User: The target is a gamma-butyrobetaine hydroxylase-like N-terminal domain-containing protein from Gemmataceae: MATAASPTALRREGDGLRIDWADGASTFTAWRTLRKACPCAACTEDGKKPPDPFRVLTPQEAAAGPPAPTAMRPVGRYAYQIEWNDGHDTGIYPLELLRRLGEMTNSQ

The starting design is an 85-residue minibinder: SELERIYRILKMEYNWLLRKYIMYNMPTQLKLMKDKNGNEVFRPVPLTKAEKKEAKRMRKIVKKMIKITYKLIKIYEKLVKKENQ

Computed backbone of the complex, before any changes:
Amino acid sequence: MATAASPTALRREGDGLRIDWADGASTFTAWRTLRKACPCAACTEDGKKPPDPFRVLTPQEAAAGPPAPTAMRPVGRYAYQIEWNDGHDTGIYPLELLRRLGEMTNSQ
Amino acid sequence: SELERIYRILKMEYNWLLRKYIMYNMPTQLKLMKDKNGNEVFRPVPLTKAEKKEAKRMRKIVKKMIKITYKLIKIYEKLVKKENQ
Repeated sequence: MATAASPTALRREGDGLRIDWADGASTFTAWRTLRKACPCAACTEDGKKPPDPFRVLTPQEAAAGPPAPTAMRPVGRYAYQIEWNDGHDTGIYPLELLRRLGEMTNSQ
Repeated sequence: SELERIYRILKMEYNWLLRKYIMYNMPTQLKLMKDKNGNEVFRPVPLTKAEKKEAKRMRKIVKKMIKITYKLIKIYEKLVKKENQ
């Protein structure tokens, strides 16, 4: 039973983020999964524009290759901001989201 | 309704801006480093003087955006209440 959500270590492992948690759990989330799960308003709700099934990548997105972080910043003690190689920098990931994503990836 | 959707988006943007303000007020960032076993670990590192200056600039911008977004939230709050009469 998980009773604590505080991370004790954040590691890059292969193509993803490994987090060790104070309750003893260890979760892994691929960078691609983290990028797709970005919680910013543009990524989580309908945007100002209709969905575009032929969405044209920006030049930076097209040049970026697989998602990878270019920076991570703490936001208080409850979230991390991740900047991505495609130029996307609006994602602030609460700890509970990071835990849930890791558990979904590891779920049986 | 469209008014309720816009109101919800504005509240999400407002909360995101508050978090962004907190981020630019943090004294550290995470840097990828190797530990003694070769594992790549993200460790907190103090901001440089240049990074602190940029954070200060960004805090001013975010503070303005918070004020504007709050005003918009108050406008849409009234519109949604009127729509729900």

How does it sit on the target?

Reply: Every structure here, like every gain, loss or tie, is a computational estimate rather than a measurement.

The binder uses its first helix, a loop and two strands. Along the helix, Arg8 and Ile9 meet target Glu45, and Met12 touches target Ala41. Binder Trp16 hydrogen-bonds to the backbone of target Thr90 and, with Arg19, lies against target Ile92. Binder Ile22, Met23 and the loop's Met26 cover the area around target Val75.

On the strands, binder Leu30, Glu40 and Phe42 make backbone hydrogen bonds with target Met72, Arg12 and Leu10, respectively.

User: Does binding survive R8L with F42S intact?

Reply: No, it is predicted to weaken sharply, with no reliable pose. Binder Arg8 forms a salt bridge with target Glu45, while Phe42 nestles among target residues including Leu10, Leu17, Trp31 and Met72. Leucine lacks the charge and serine the bulky ring, so either loss could matter. The starting design stays.

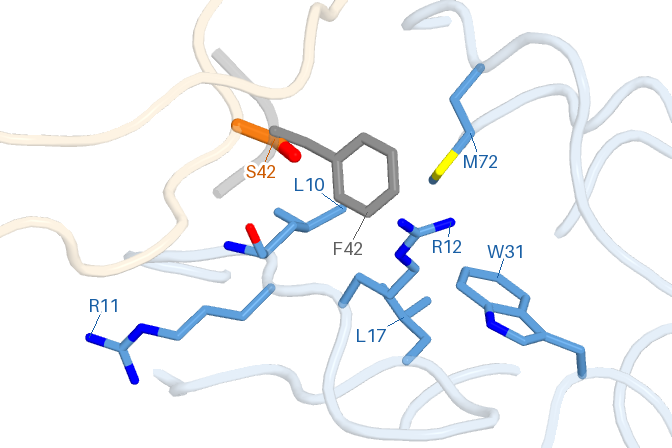
F42S overlaid on the earlier pose, with the old side chain gray, the new one orange, and target residues including Leu10, Leu17, Trp31 and Met72 blue. The close-ups each come from a single predicted structure, whose polar contacts are dashed; the description keeps to bonds found in a majority of the models.

User: Can R8N with F42W be regarded as beneficial for engaging the target?

Reply: Yes, the pair is predicted to be beneficial and becomes the best design so far. Binder Asn8 gives up the salt bridge and makes no lasting contact. Trp42 keeps phenylalanine's contacts and also reaches target Pro69. The larger ring plausibly fills this hydrophobic site better, though the step doesn't separate the mutations.

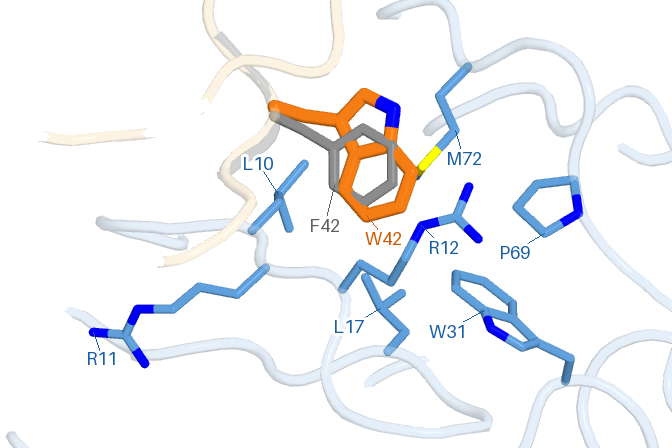
F42W among target Leu10, Leu17, Trp31, Pro69 and Met72.

User: Is the I22D variant predicted to be the better binder here?

Reply: Yes, predicted better, and it is carried forward. In the preceding design, Ile22 on the binder's helix rests against target Val75. Aspartate instead lies against target Tyr78 and hydrogen-bonds to it, suggesting that a short acceptor suits the tyrosine's polar edge. Binder Arg19 also gains contact with that tyrosine, and Leu30 with target Pro74.

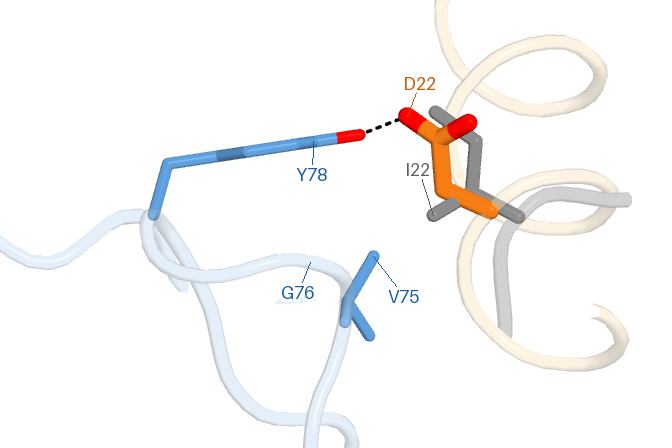
I22D beside target Val75, Gly76 and Tyr78.

User: Verdict on M26P with L32P?

Reply: Strongly detrimental in the prediction, which yields no dependable complex, so neither is kept. Met26 in the binder's loop covers target Pro74 and Gly76, and Leu32 on its first strand leans on target Arg12. Proline restricts the backbone and removes an amide hydrogen, so it may distort the loop, the strand or both.

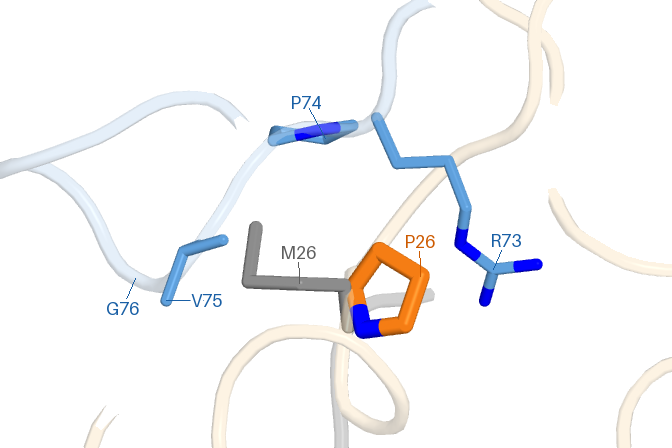
M26P overlaid on the earlier pose, near target Arg73, Pro74, Val75 and Gly76.

User: Does binding come through D22N with E40I intact?

Reply: No, predicted binding falls steeply, the pose becomes uncertain, and the pair is dropped. Binder Asp22 hydrogen-bonds to target Tyr78, and Glu40 on the second strand forms a salt bridge with target Arg12. Asparagine could still hydrogen-bond, whereas isoleucine cannot pair with a charge, but either mutation may contribute.

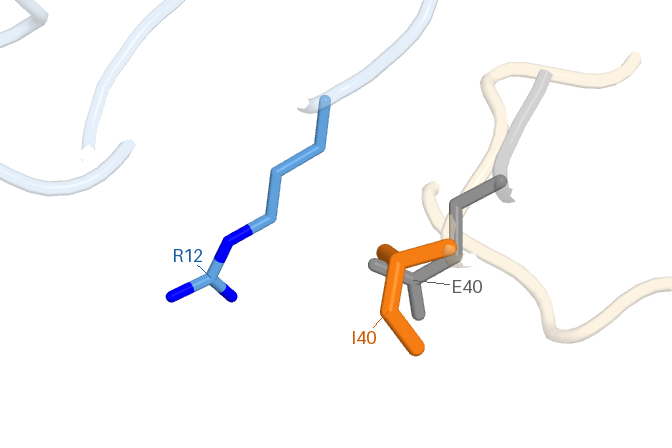
E40I next to target Arg12.

User: Can R19V with M23E be considered beneficial?

Reply: No, it is modelled as highly detrimental, without a convincing pose, and is set aside. On the binder's helix, Arg19 reaches target Tyr78 and Ile92, and Met23 lies across target Arg73, Val75 and Gln81. Valine is shorter and less suited to helices, while glutamate may bring a charge too close to the nonpolar target Val75.

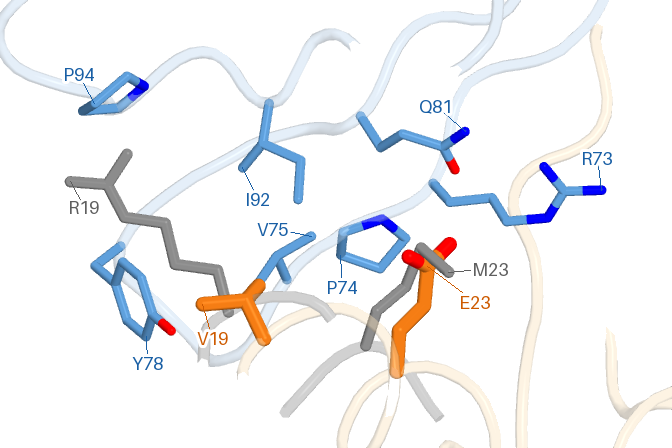
R19V and M23E with target Arg73, Val75, Tyr78, Gln81 and Ile92.

User: Is M12A expected to give the better binder?

Reply: No, it is predicted comparable, and Met12 stays. This binder helix residue touches target Ala41 and Thr44, whereas alanine has no consistent partner. Those contacts apparently contribute little.

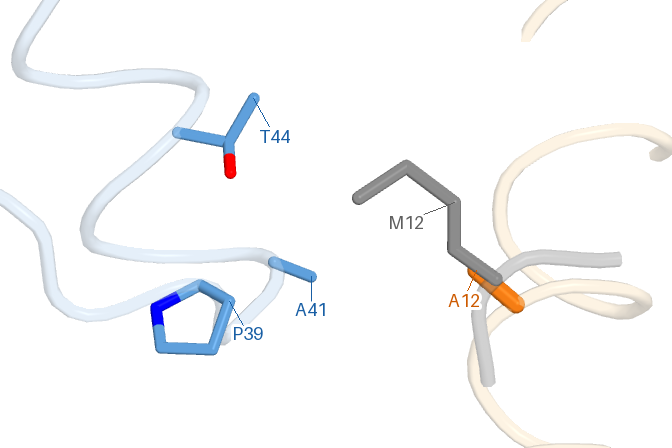
M12A near target Pro39, Ala41 and Thr44.

User: What is the verdict on Y24D with L30K?

Reply: Very detrimental by prediction, with no trustworthy placement, so both are discarded. Binder Tyr24 only grazes target Arg73, but Leu30 on the first strand sits against target Met72, Pro74 and Tyr80. A lysine charge in that hydrophobic patch is a likely cost, although the helix mutation may add to it.

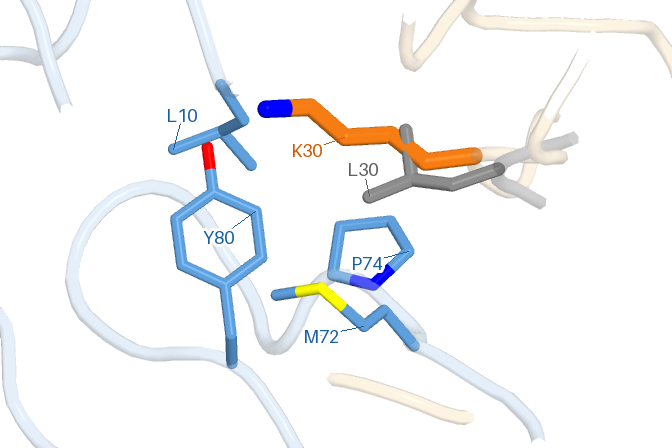
L30K overlaid on the earlier pose, with target Leu10, Met72, Pro74 and Tyr80.

User: Does binding survive L30V alone?

Reply: No, it is predicted to weaken greatly, leaving no clear pose, and binder Leu30 stays. Valine is still hydrophobic, but it is shorter and branches next to the backbone. The patch formed by target Met72, Pro74 and Tyr80 seems to need leucine's reach and shape.

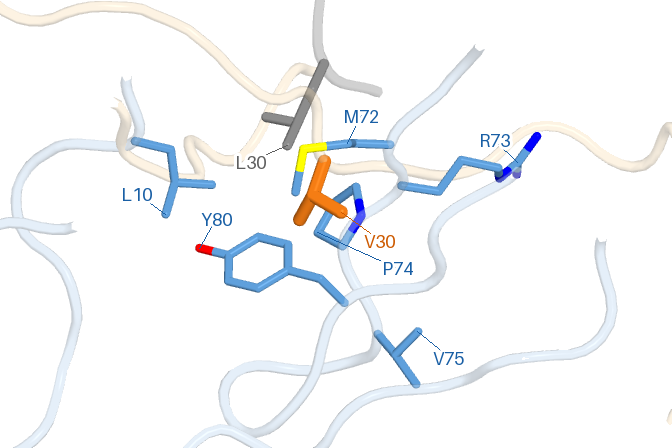
L30V overlaid on the earlier pose, facing target Met72, Pro74 and Tyr80.

User: Can W42T be regarded as helping engagement?

Reply: No, it is computed to be severely detrimental and is not kept. No reliable pose remains. Threonine generally suits strands, but it is probably too small to replace the binder's ring against target Leu10, Leu17, Trp31, Pro69 and Met72.

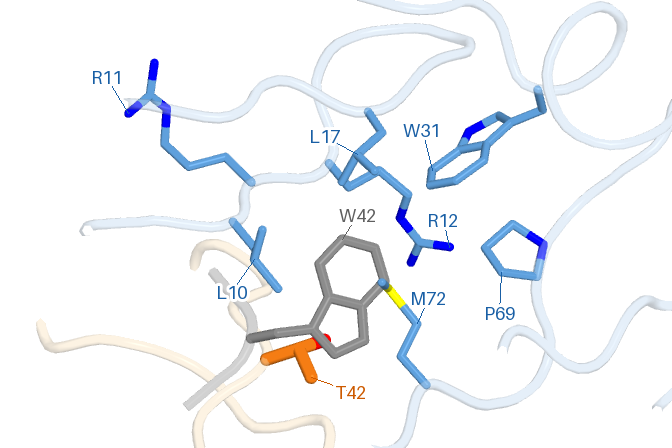
W42T overlaid on the earlier pose, among target Leu10, Leu17, Trp31, Pro69 and Met72.

User: Is the variant with D22W and L30Y predicted to bind better?

Reply: No, predicted far worse, with its placement unresolved, so the best design so far stands. Tryptophan removes the binder's carboxylate beside target Tyr78, and tyrosine puts a broad ring where leucine fits against target Met72, Pro74 and Tyr80. Crowding at either site could explain it.

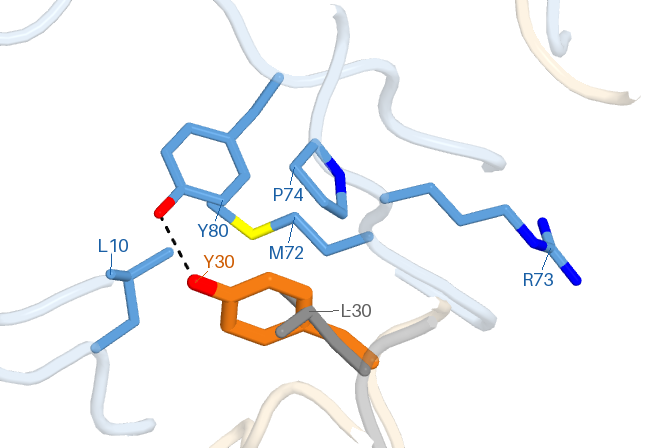
L30Y beside target Met72, Pro74 and Tyr80.

User: Verdict on R19F with E40D?

Reply: Detrimental in the prediction, and neither is retained. Binder Phe19 still touches target Tyr78 and Ile92, and Asp40 keeps both the backbone hydrogen bond and the salt bridge with target Arg12. The contacts don't explain the decline.

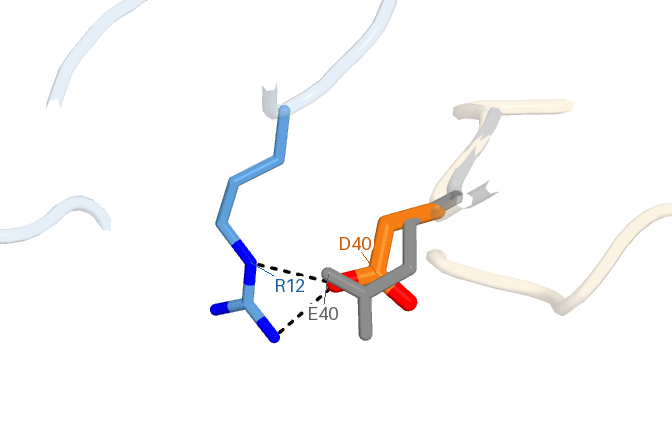
E40D alongside target Arg12.

User: Does binding survive I9R with R19M intact?

Reply: Yes, and it is predicted to improve, making this the best design so far. Binder Ile9 rests on target Glu45, which Arg9 only brushes. Met19 keeps arginine's contacts with target Tyr78 and Ile92. A flexible, uncharged chain may suit that nonpolar surface, and Arg9 may offer some distant charge attraction, but neither can be credited alone.

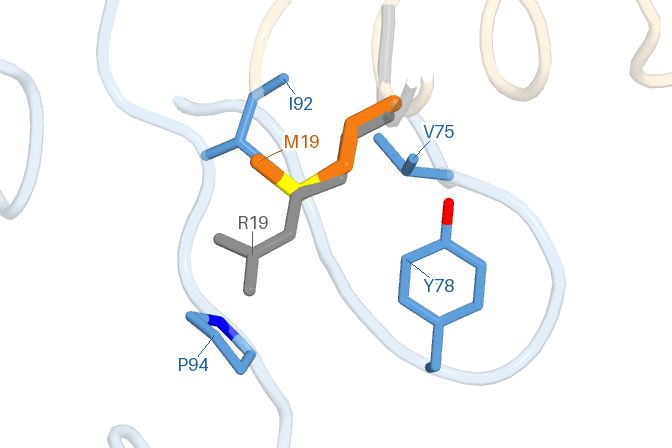
R19M with target Val75, Tyr78, Ile92 and Pro94.

User: Can D22E with W42F be counted as beneficial?

Reply: No, it is predicted to be detrimental, so binder Asp22 and Trp42 remain. Glu22 keeps the hydrogen bond to target Tyr78 and adds target Gly76. Phe42 loses target Pro69 but touches target Arg12, Leu17 and Trp31, which Trp42 no longer does in the best design so far.

Elsewhere, binder Met26 gains target Val75, Lys20 loses target Ile92, and Leu30 trades contact with target Pro74 for a backbone hydrogen bond to target Met72. The binder seems to settle differently, with no single clear cause for the decline.

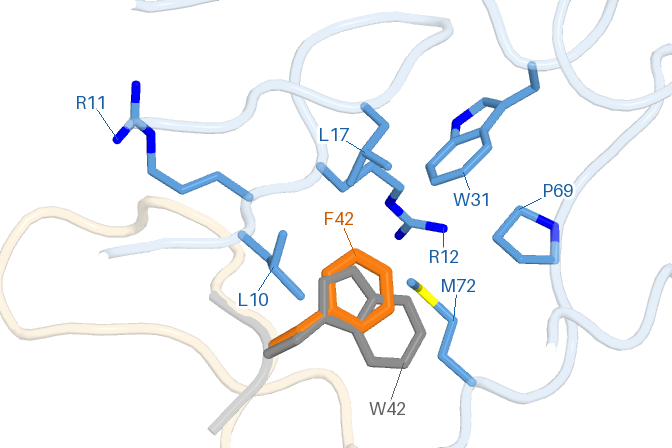
W42F among target Leu10, Arg12, Leu17, Trp31, Pro69 and Met72.

User: Is the P27D variant predicted to be the better binder?

Reply: No, predicted comparable, so Pro27 stays. Neither residue at this binder loop position makes lasting contact with the target, which probably explains the tolerance.

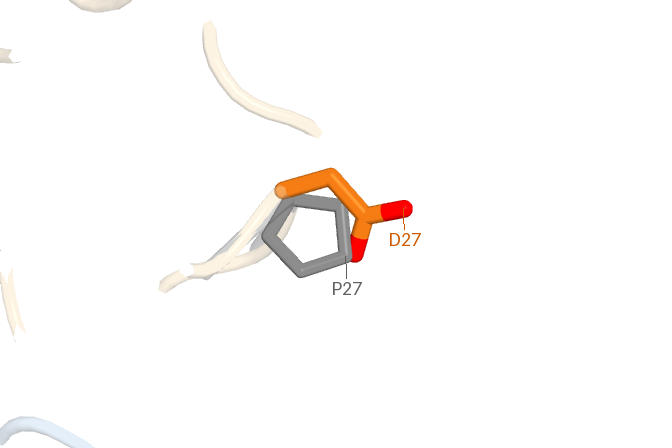
P27D, with no target residue close enough to be drawn.

User: And the verdict on D22Y?

Reply: Strongly detrimental, as computed, and it is dropped. Binder Tyr22 loses the hydrogen bond to target Tyr78 and only skims that residue and target Val75. Binder Lys20 also loses contact with target Ile92. A large ring appears to be a poor substitute for aspartate's compact polar contact.

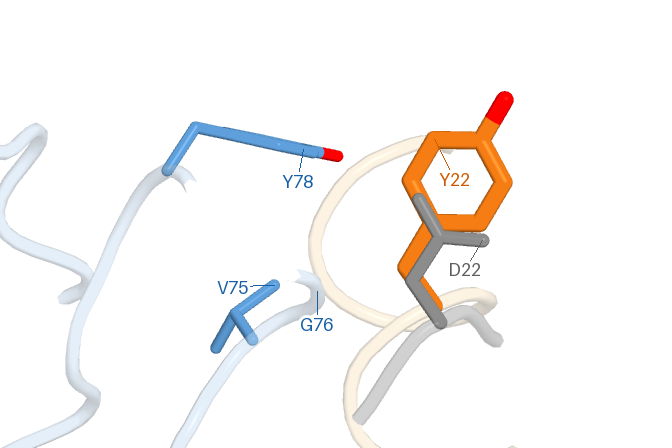
D22Y near target Val75, Gly76 and Tyr78.

User: Does binding withstand K20Y with L32Y?

Reply: No, it is expected to weaken drastically, with no credible pose, and neither is kept. Binder Lys20 on the helix lies against target Ile92, and Leu32 on the first strand against target Arg12. Rigid rings may fit poorly at one or both sites.

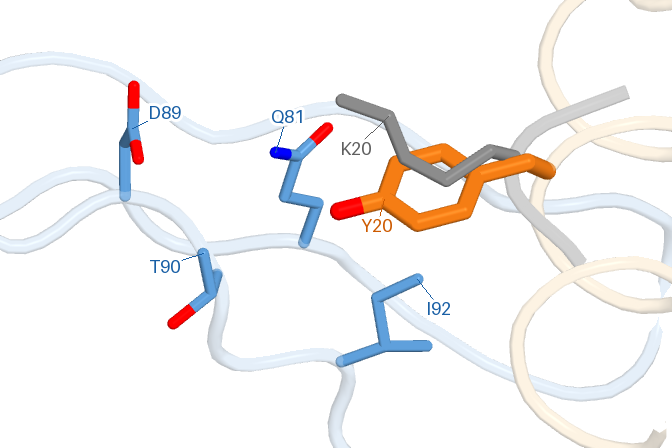
K20Y with target Gln81, Asp89, Thr90 and Ile92.

User: Can L30I with W42D be regarded as beneficial?

Reply: No, it is predicted to be highly detrimental, giving no well-defined complex, and is left behind. Isoleucine branches near the backbone like valine and may fit poorly against target Met72, Pro74 and Tyr80. Aspartate replaces the binder's large ring with a charge beside target Leu10 and Pro69. Their separate effects are unknown.

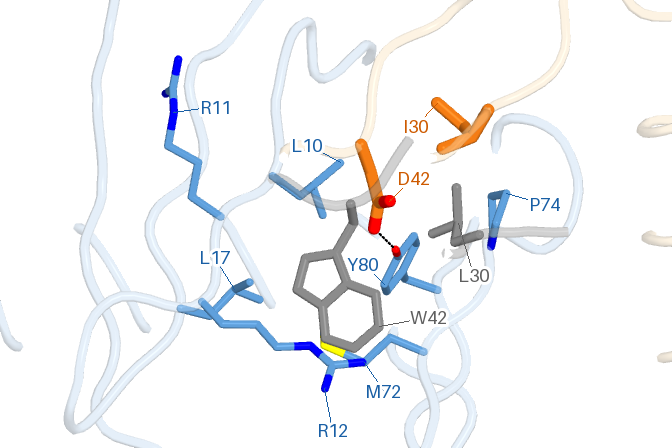
L30I and W42D with target Leu10, Leu17, Met72, Pro74 and Tyr80.

User: Which design is best overall, and what does this target want?

Reply: The best carries R8N, I9R, R19M, I22D and F42W. It is predicted to be far better than the start, with a confidently modelled interface.

Its sequence is: SELERIYNRLKMEYNWLLMKYDMYNMPTQLKLMKDKNGNEVWRPVPLTKAEKKEAKRMRKIVKKMIKITYKLIKIYEKLVKKENQ

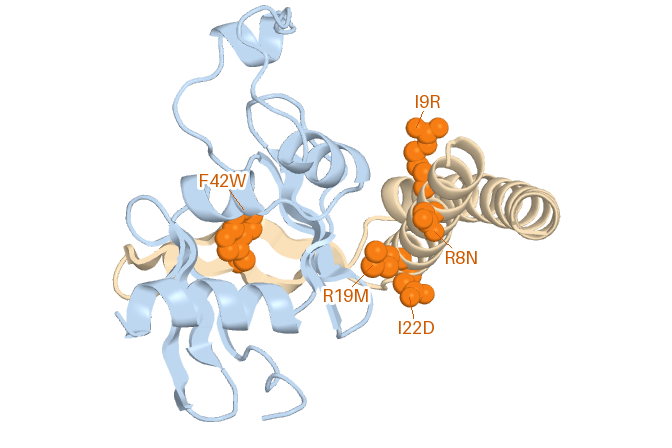
The final complex, with the target pale blue, the binder pale orange, and side chains that differ from the start as orange spheres.

The predictions most clearly favor three binder features: a large aromatic at position 42, with tryptophan against target Leu10, Pro69 and Met72; leucine at 30 against target Met72, Pro74 and Tyr80; and aspartate at 22, hydrogen-bonded to target Tyr78. Single mutations support each.

Paired mutations give less direct support for binder Met19 and Met23 over the target's Ile92 and Val75 surface, and for Glu40 opposite target Arg12. Binder Trp16 retains its hydrogen bond to target Thr90, but its importance is untested. Binder positions 12 and 27 tolerate the replacements tried.

The predictions argue against small polar residues at binder position 42, valine at 30 and tyrosine at 22. With less certainty, they also discourage other replacements for Leu30, new charges against hydrophobic patches, and prolines where the binder's loop and first strand meet the target.